# Reading a Predicted Interface: A Minibinder against a Sphingopyxis Integrase Catalytic Domain

The target is an integrase catalytic domain-containing protein from Sphingopyxis.

Target sequence: MSRDFKTDTSFVVALDVYARRGQPPILIVVDRGTSDYSIYELGDDMTGEIIAAIEQEIEAAGECPVAIETDNAICFSDDALHAWLEAKGIEHRYRQPAAIVEALIRQHSMNWGAK

Starting minibinder, the first parent: QRRRRRRFRLSPEVSIESFAREIERHLRERGEPEFAERVIRELRALESAGREEELRLAMILISAFMRVQ

Predicted structure:
């Protein structure tokens, strides 16, 4: 498949993490260009597993994304993640939340297992 | 060990109307009709404001949320 040269900034991966009470956190990985997404349960090595998820997107696409997009959650501020991104030439972009709905989902998901 | 990966796609043609019905049905079955109403209202606000990229991402995140139970 030849690459589409017209929109070379289109490969951007959005990441978000939902905490869950009494269950592993959930990482959601979104290809912004295709709207494909993947869901991972995160274990104790969250940074390593976040990196592994990004590597799966690189492998599937055959190229590095130009950027990842995250909110300002602490799990995306780890020095090891940033060092890895820098080594790969991947920009870390911070996105504004998608309005109030993202905050509502995060707050609701934190109580999910309590029901 | 290979990470557990669940891959999905939100259809590019899905309308906010049909998606809102799915949200309402899902959350009503869980006893959360007020949360569903708030989420749907915020999605419609994004649509009305023309914030298409943010709306699309929000719909994806809600879809993922509904799948992880």
């Amino acid at each position: 498949m030849s690459r589409d040269f017209k929109t070379d900034t289109s490969f951007v991966v959005a990441l978000d993490v939902y905490a869950r009470r009494g269950q592993p956190p959930i990482l959601i990985v979104v290809d912004r260009g295709t709207s494909d997404y993947s869901i991972y349960e995160l274990g104790d090595d969250m940074t390593g597993e976040i990196i592994a998820a990004i590597e799966q997107e690189i492998e599937a696409a055959g190229e590095c994304p130009v950027a990842i997009e995250t909110d300002n959650a602490i799990c995306f501020s780890d020095d090891a993640l940033h060092a890895w991104l820098e080594a790969k030439g991947i920009e870390h972009r911070y996105r504004q939340p998608a309005a109030i709905v993202e905050a509502l989902i995060r707050q609701h998901s934190m109580n999910w297992g309590a029901k | 060990q290979r990470r557990r990966r669940r891959r999905f796609r939100l259809s590019p043609e899905v309308s906010i109307e049909s998606f809102a019905r799915e949200i309402e049905r899902h959350l009503r079955e869980r006893g959360e009709p007020e949360f569903a109403e708030r989420v749907i209202r915020e999605l419609r606000a994004l649509e009305s404001a023309g914030r298409e990229e943010e709306l699309r991402l929000a719909m994806i995140l809600i879809s993922a949320f509904m799948r992880v139970q």

Every structure and every statement about binding here comes from computation, not from a laboratory measurement.

## The first strand and the helices behind it

The first mutant combines three substitutions, R5Y, H26W and A64Q. In the parent, binder R5 on strand 1 hydrogen-bonds to target S38, packs against Y40 and forms a salt bridge with E57. H26 on helix 1 only grazes W112, while A64 on helix 3 nestles against I28, Y37 and I39. The mutant is predicted to bind much worse, so the parent stays. The model no longer places the binder confidently, leaving no new contacts to read. Losing the positive charge opposite E57 may contribute, but the three changes cannot be separated.

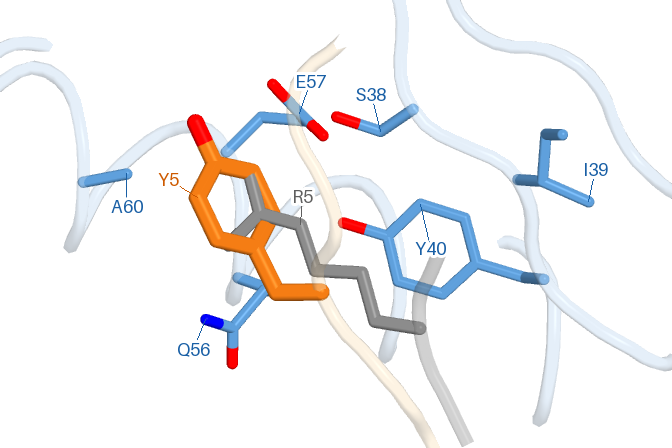
Close-up of R5Y (old side chain gray, new one orange, target blue), with target residues S38, Y40 and E57 among those drawn. These views use one predicted model apiece and draw its polar contacts as dashes; a bond that most other predictions lack is treated as absent in the text.

The second mutant carries F65Y alone. F65, on helix 3, sits among target residues Y18, I105, H108, S109 and W112. The substitution is predicted to be neutral, and F65 remains in the parent. Y65 touches the same five residues and adds hydrogen bonds to H108 and to the backbone of S109. Tyrosine keeps the aromatic ring, which probably explains why the pocket accepts it.

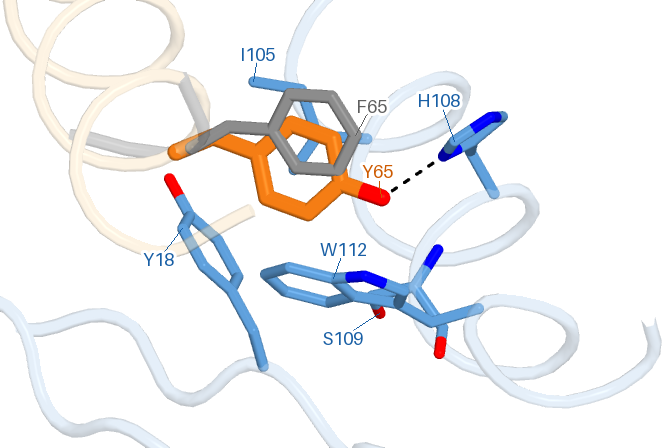
Close-up of F65Y, with target residues Y18, I105, H108, S109 and W112.

E42S and V68F come together in the next mutant. E42 on helix 2 packs on I100 and V101; V68, near the end of helix 3, packs on I26 and I39, and its backbone hydrogen-bonds to R20. Together they are predicted to diminish binding, and neither is kept. S42 retains only I100, while F68 spreads over R20, I26, I39 and E41 without that backbone bond. The extra bulk at 68 may fit poorly, though the shorter side chain at 42 could also matter.

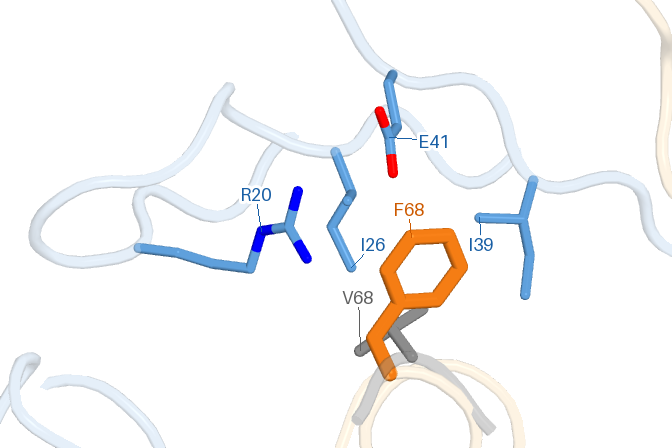
Close-up of V68F, with target residues R20, I26, I39 and E41.

## The charged strand and its neighbors

Now R7H is paired with E53D. R7 on strand 1 forms a salt bridge with target E57, and E53, at the start of helix 3, hydrogen-bonds to R32 through its backbone. This mutant is predicted to bind about as well as the parent, which remains unchanged. H7 gives up the salt bridge but packs on D36 and hydrogen-bonds to S38; D53 keeps its backbone bond. The new polar contacts may offset the lost one.

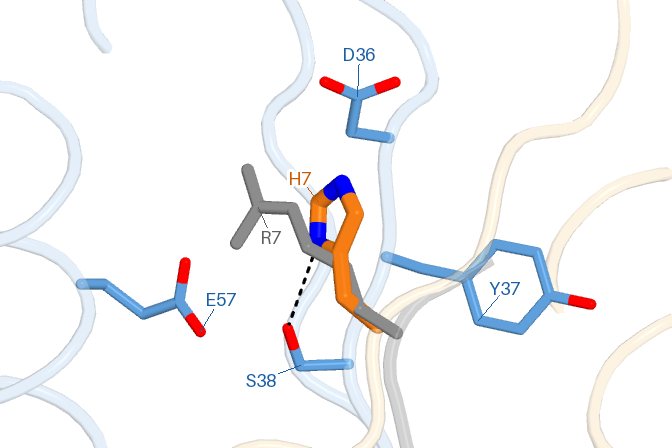
Close-up of R7H, with target residues D36, Y37, S38 and E57.

The following mutant has R9Q, E32Y and E42N. R9 on strand 1 forms a salt bridge with D36, E32 in a loop packs on H108, and E42 again covers I100 and V101. The trio is expected to hurt binding, so all three are dropped. Q9 still hydrogen-bonds to D36, Y32 still meets H108, and N42 keeps only I100. Glutamine has no charge to offer D36, a plausible part of the loss, but not one this mutant isolates.

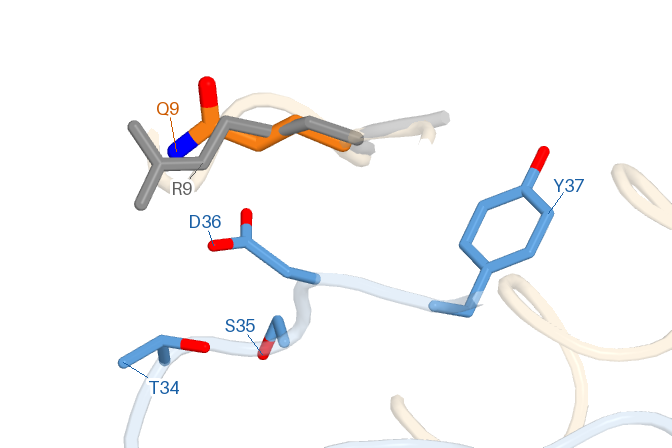
Close-up of R9Q, with target residues T34, S35, D36 and Y37.

R3F and I62F are tested as a pair. R3 on strand 1 packs on Y40, and I62 on helix 3 packs on V101 and I105. The prediction is neutral, and the parent carries on as before. F3 finds no lasting contact with the target, and F62 holds I105 but not V101. Neither original side chain looks critical in this setting, although a gain at one position could hide a loss at the other.

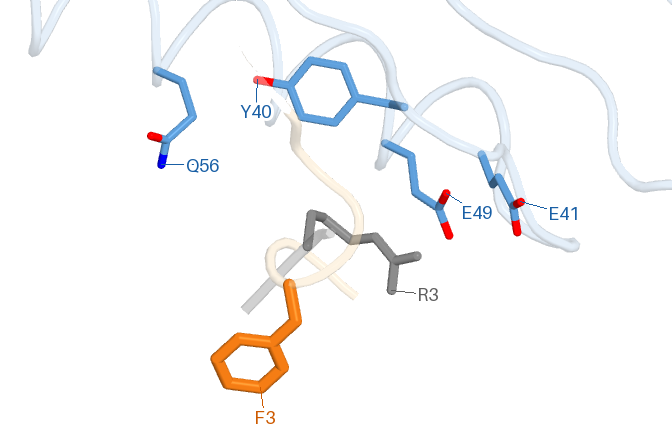
Close-up of R3F, with target residues Y40, E41, E49 and Q56.

Position 7 returns with R7I, joined by E53D and E54R. R7 bridges to E57, the backbone of E53 bonds to R32, and E54 on helix 3 packs on A98. The mutant is predicted to be strongly deleterious and is set aside. Its placement is too uncertain to give reliable contacts. Isoleucine cannot pair with E57, but R54 also reverses a charge, so the cause stays open.

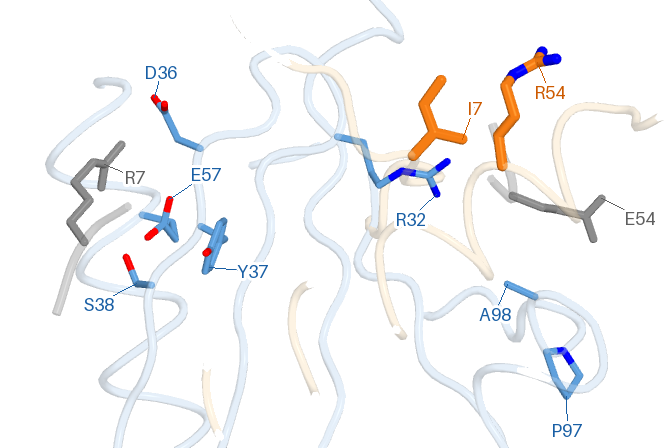
Close-up of R7I and E54R laid onto the earlier design's pose, with target residues D36, S38, E57 and A98 among those drawn.

E54V then appears by itself, replacing the glutamate that packs on A98. This single substitution is predicted to diminish binding greatly, and E54 stays. Again the model has no trustworthy placement. One contact with a small alanine does not account for so large an effect, and the contacts offer no further explanation.

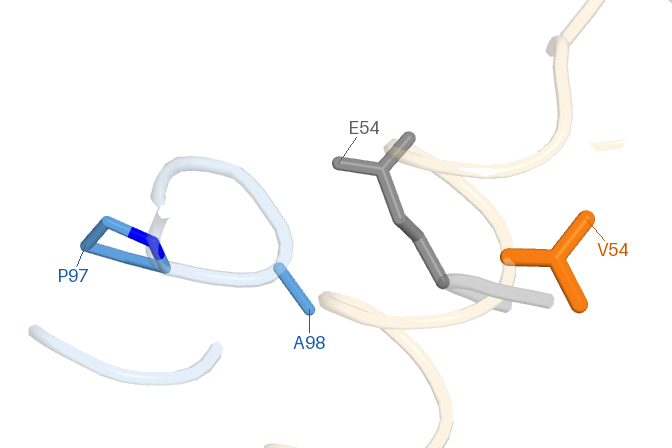
Close-up of E54V laid onto the earlier design's pose, with target residues P97 and A98.

## Strand pairing and the helix 3 core

F8G changes the middle of strand 1. F8 packs on Y37 and I39 while its backbone pairs with that of Y37. The substitution is predicted to boost binding, and G8 enters the parent. The backbone pairing survives without the side chain, although R7 loses its salt bridge with E57. Perhaps the large phenylalanine is a poor fit here; the listed contacts alone do not explain the gain.

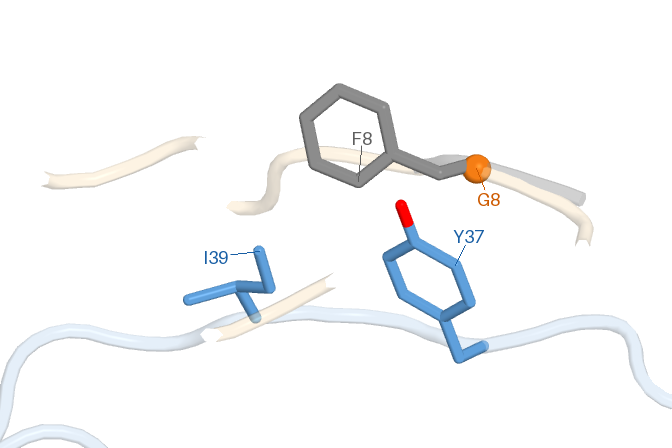
Close-up of F8G, with target residues Y37 and I39.

In this new parent, R5V is combined with F35T. R5 hydrogen-bonds to S38 and Y40, packs on Y40 and bridges to E57; F35 on helix 2 packs on L104, I105 and H108. The pair is predicted to be neutral and is not carried forward. V5 still packs on Y40, but T35 has no steady partner. Elsewhere, R9 gains a hydrogen bond to the backbone of T34, which may partly compensate.

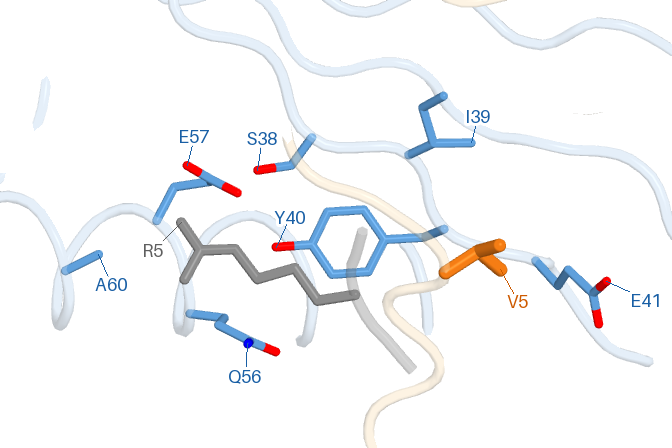
Close-up of R5V, with target residues S38, Y40, E41 and E57 among those drawn.

L57T is a lone substitution on helix 3, where L57 packs on A14, V30, R32 and R95. It is expected to hurt binding badly, so leucine remains. T57 makes no steady contact at all. New salt bridges, from R7 to D36 and from E53 to R32, do not rescue the prediction. Threonine is smaller and more polar, and probably cannot fill leucine's place.

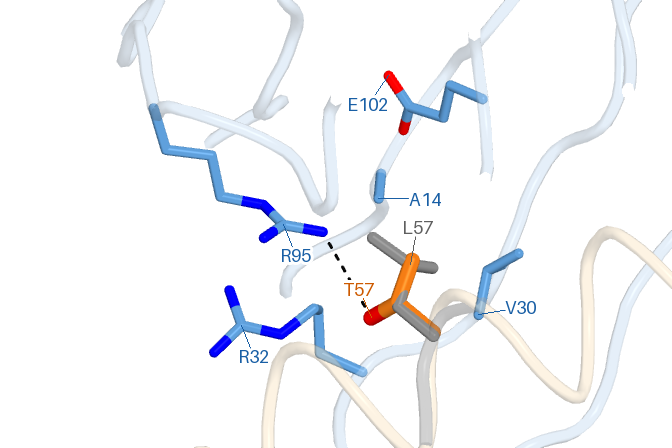
Close-up of L57T, with target residues A14, V30, R32, R95 and E102.

G8L puts a side chain back at position 8, where glycine touches Y37 only through backbone pairing. The mutant is predicted to bind much worse, and G8 is retained. L8 keeps the pairing and adds packing on Y37, so more contact does not bring a better prediction. As with phenylalanine, side-chain bulk seems to be the likely burden.

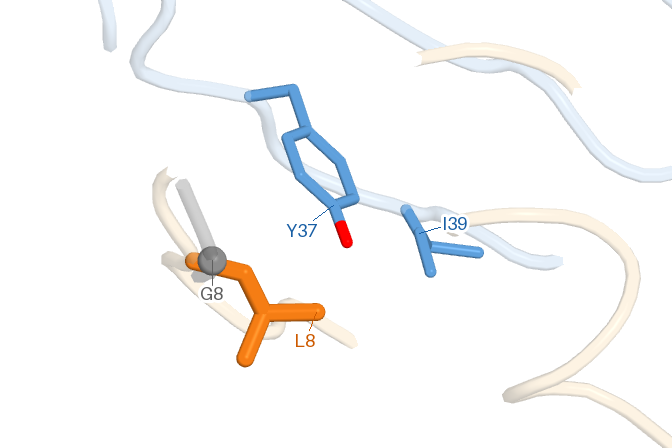
Close-up of G8L, with target residues Y37 and I39.

## The strand's leading end and the helix 3 pocket

R2P and F65Y are introduced together. R2, in the loop before strand 1, has no steady contact; F65 packs on Y18, I105, S109 and W112. The mutant is predicted to bind better, and both substitutions join the parent. P2 now packs on Y40, A52 and A53. Y65 touches I105, H108, S109 and W112, with hydrogen bonds to H108 and the backbone of S109. The nonpolar contacts of P2 may help, but the pair does not divide the credit.

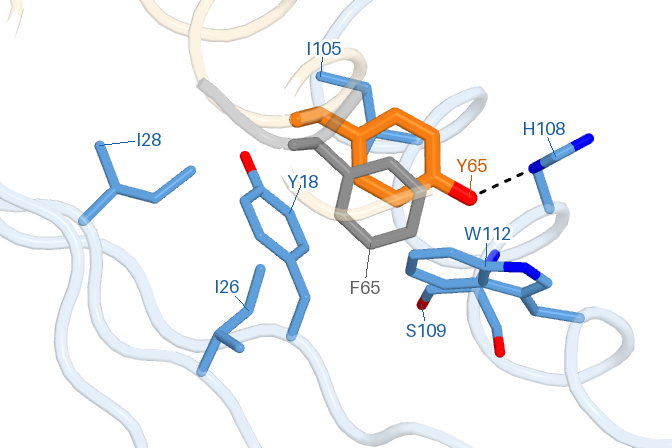
Close-up of F65Y, with target residues Y18, I105, H108, S109 and W112 among those drawn.

Three substitutions follow: R4L, E53D and I60T. R4 scarcely meets I39, Y40 and E41; E53 bonds to R32 through its backbone; I60 on helix 3 packs on V30, S35 and Y37. Together they are predicted to be beneficial, and all three are kept. L4 packs on Y40, D53 preserves the backbone bond, and T60 touches the same residues as I60. Strand 1 also gains backbone pairing, R3 with E41 and R5 with I39, which may contribute to the improvement.

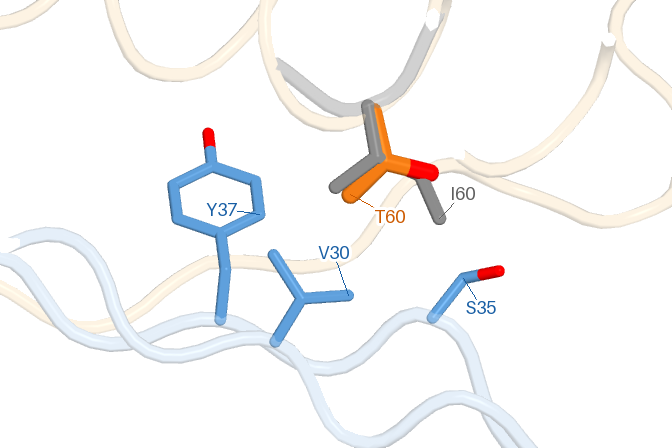
Close-up of I60T, with target residues V30, S35 and Y37.

From this parent come R7S, L57M and V68I. R7 hydrogen-bonds to S38 and bridges to E57, L57 packs on A14, V30 and R32, and V68 packs on Y18, I26 and I39. The set is predicted to be deleterious, and the parent is unchanged. S7 barely reaches Y37 and S38, M57 keeps its neighbors, and I68 loses Y18. The missing charge at 7 is a reasonable suspect, not a proven one.

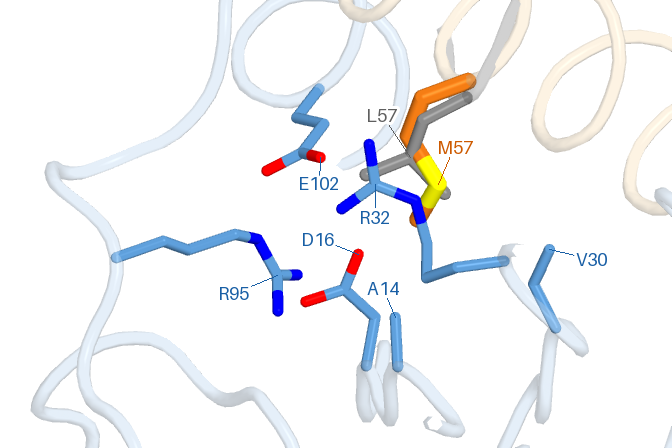
Close-up of L57M, with target residues A14, V30, R32 and R95 among those drawn.

R9W is joined by V68F. R9 forms a salt bridge with D36 and hydrogen-bonds to the backbone of T34, while V68 packs on Y18, I26 and I39. This mutant is predicted to bind far worse and is left behind. W9 hardly touches Y37, and F68 trades Y18 for E41. Tryptophan cannot replace arginine's charge beside D36, although F68 may share the blame.

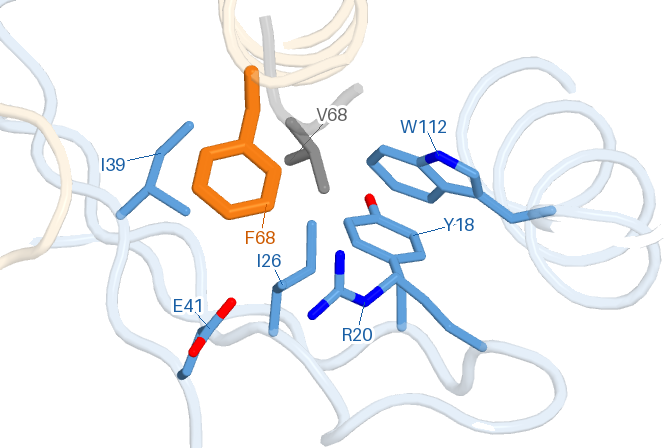
Close-up of V68F, with target residues Y18, R20, I26, I39 and E41 among those drawn.

## The tight center and the aromatic pocket

R6K and A64M form the next mutant. R6 pairs its backbone with I39 and also packs on it; A64 sits against I28, Y37 and I39. Their combined effect is predicted to be severely deleterious, so neither is adopted. K6 keeps only the backbone pairing, and M64 contacts the same three residues as alanine. On helix 2, F35 loses I105 and H108. The larger methionine may crowd a close-packed site, but R6K is not excluded as a cause.

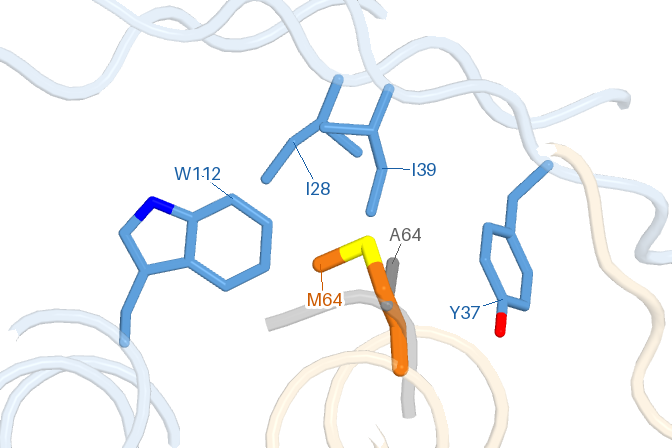
Close-up of A64M, with target residues I28, Y37, I39 and W112.

Finally, G8F, I62F and Y65F are combined. G8 contributes backbone pairing with Y37, I62 packs on V101 and I105, and Y65 hydrogen-bonds to D16 while packing on Y18, I28 and I105. The trio is predicted to diminish binding greatly, and the parent stands. F8 adds packing on Y37 and I39, F62 loses V101, and F65 loses the hydrogen bond to D16. Renewed bulk at 8 fits the earlier pattern, but the other changes may add to the harm.

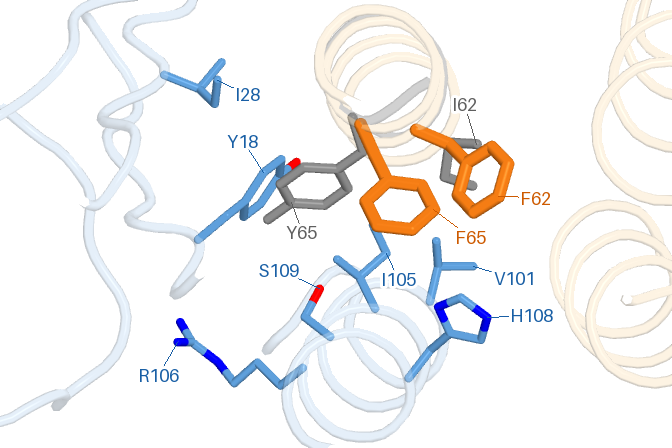
Close-up of Y65F and I62F, with target residues Y18, I28, V101, I105 and H108 among those drawn.

## The best design and what this target wants

The best design overall carries R2P, R4L, F8G, E53D, I60T and F65Y, and is predicted to bind far better than the starting one.

Final sequence: QPRLRRRGRLSPEVSIESFAREIERHLRERGEPEFAERVIRELRALESAGREDELRLAMTLISAYMRVQ

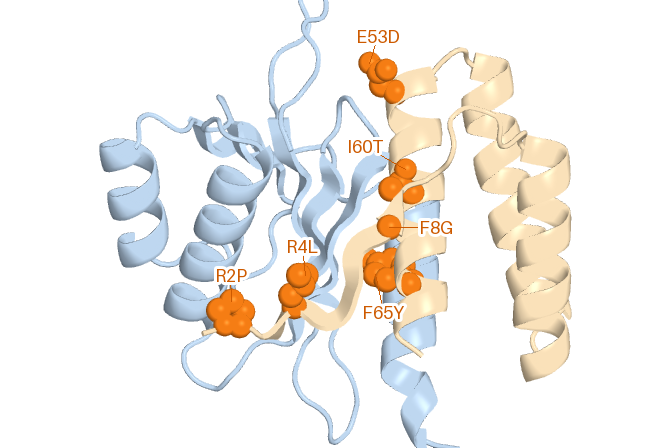
The whole final complex, target pale blue and binder pale orange, with side chains that differ from the start as orange spheres.

The predictions favor a binder strand that pairs its backbone with target residues 35 to 41. Glycine suits position 8: leucine alone is predicted to be much worse there, despite added contact. Around the strand, the target's acidic D36, E41 and E57 make arginine a sensible choice at 9, 5 and 7. This preference is not absolute: R5V and R7H each occur in a neutral mutant, and the poorer results at 7 and 9 all come from combinations. Near the strand's start, P2 and L4 offer nonpolar contact, but their separate value is unknown.

On helix 3, position 57 wants a nonpolar side chain large enough to reach A14, V30 and R32; threonine is predicted to fail badly. Small alanine at 64 and valine at 68 are prudent, since every replacement tried there belongs to a worse mutant, though never alone. Position 65 wants an aromatic ring, with tyrosine able to add hydrogen bonds. Position 60 accepts threonine within an improved combination. E54 is best left alone, even though its contacts do not show why.

Above all, avoid bulk at 8, a short polar residue at 57 and valine at 54: these are the warnings that single substitutions support most clearly.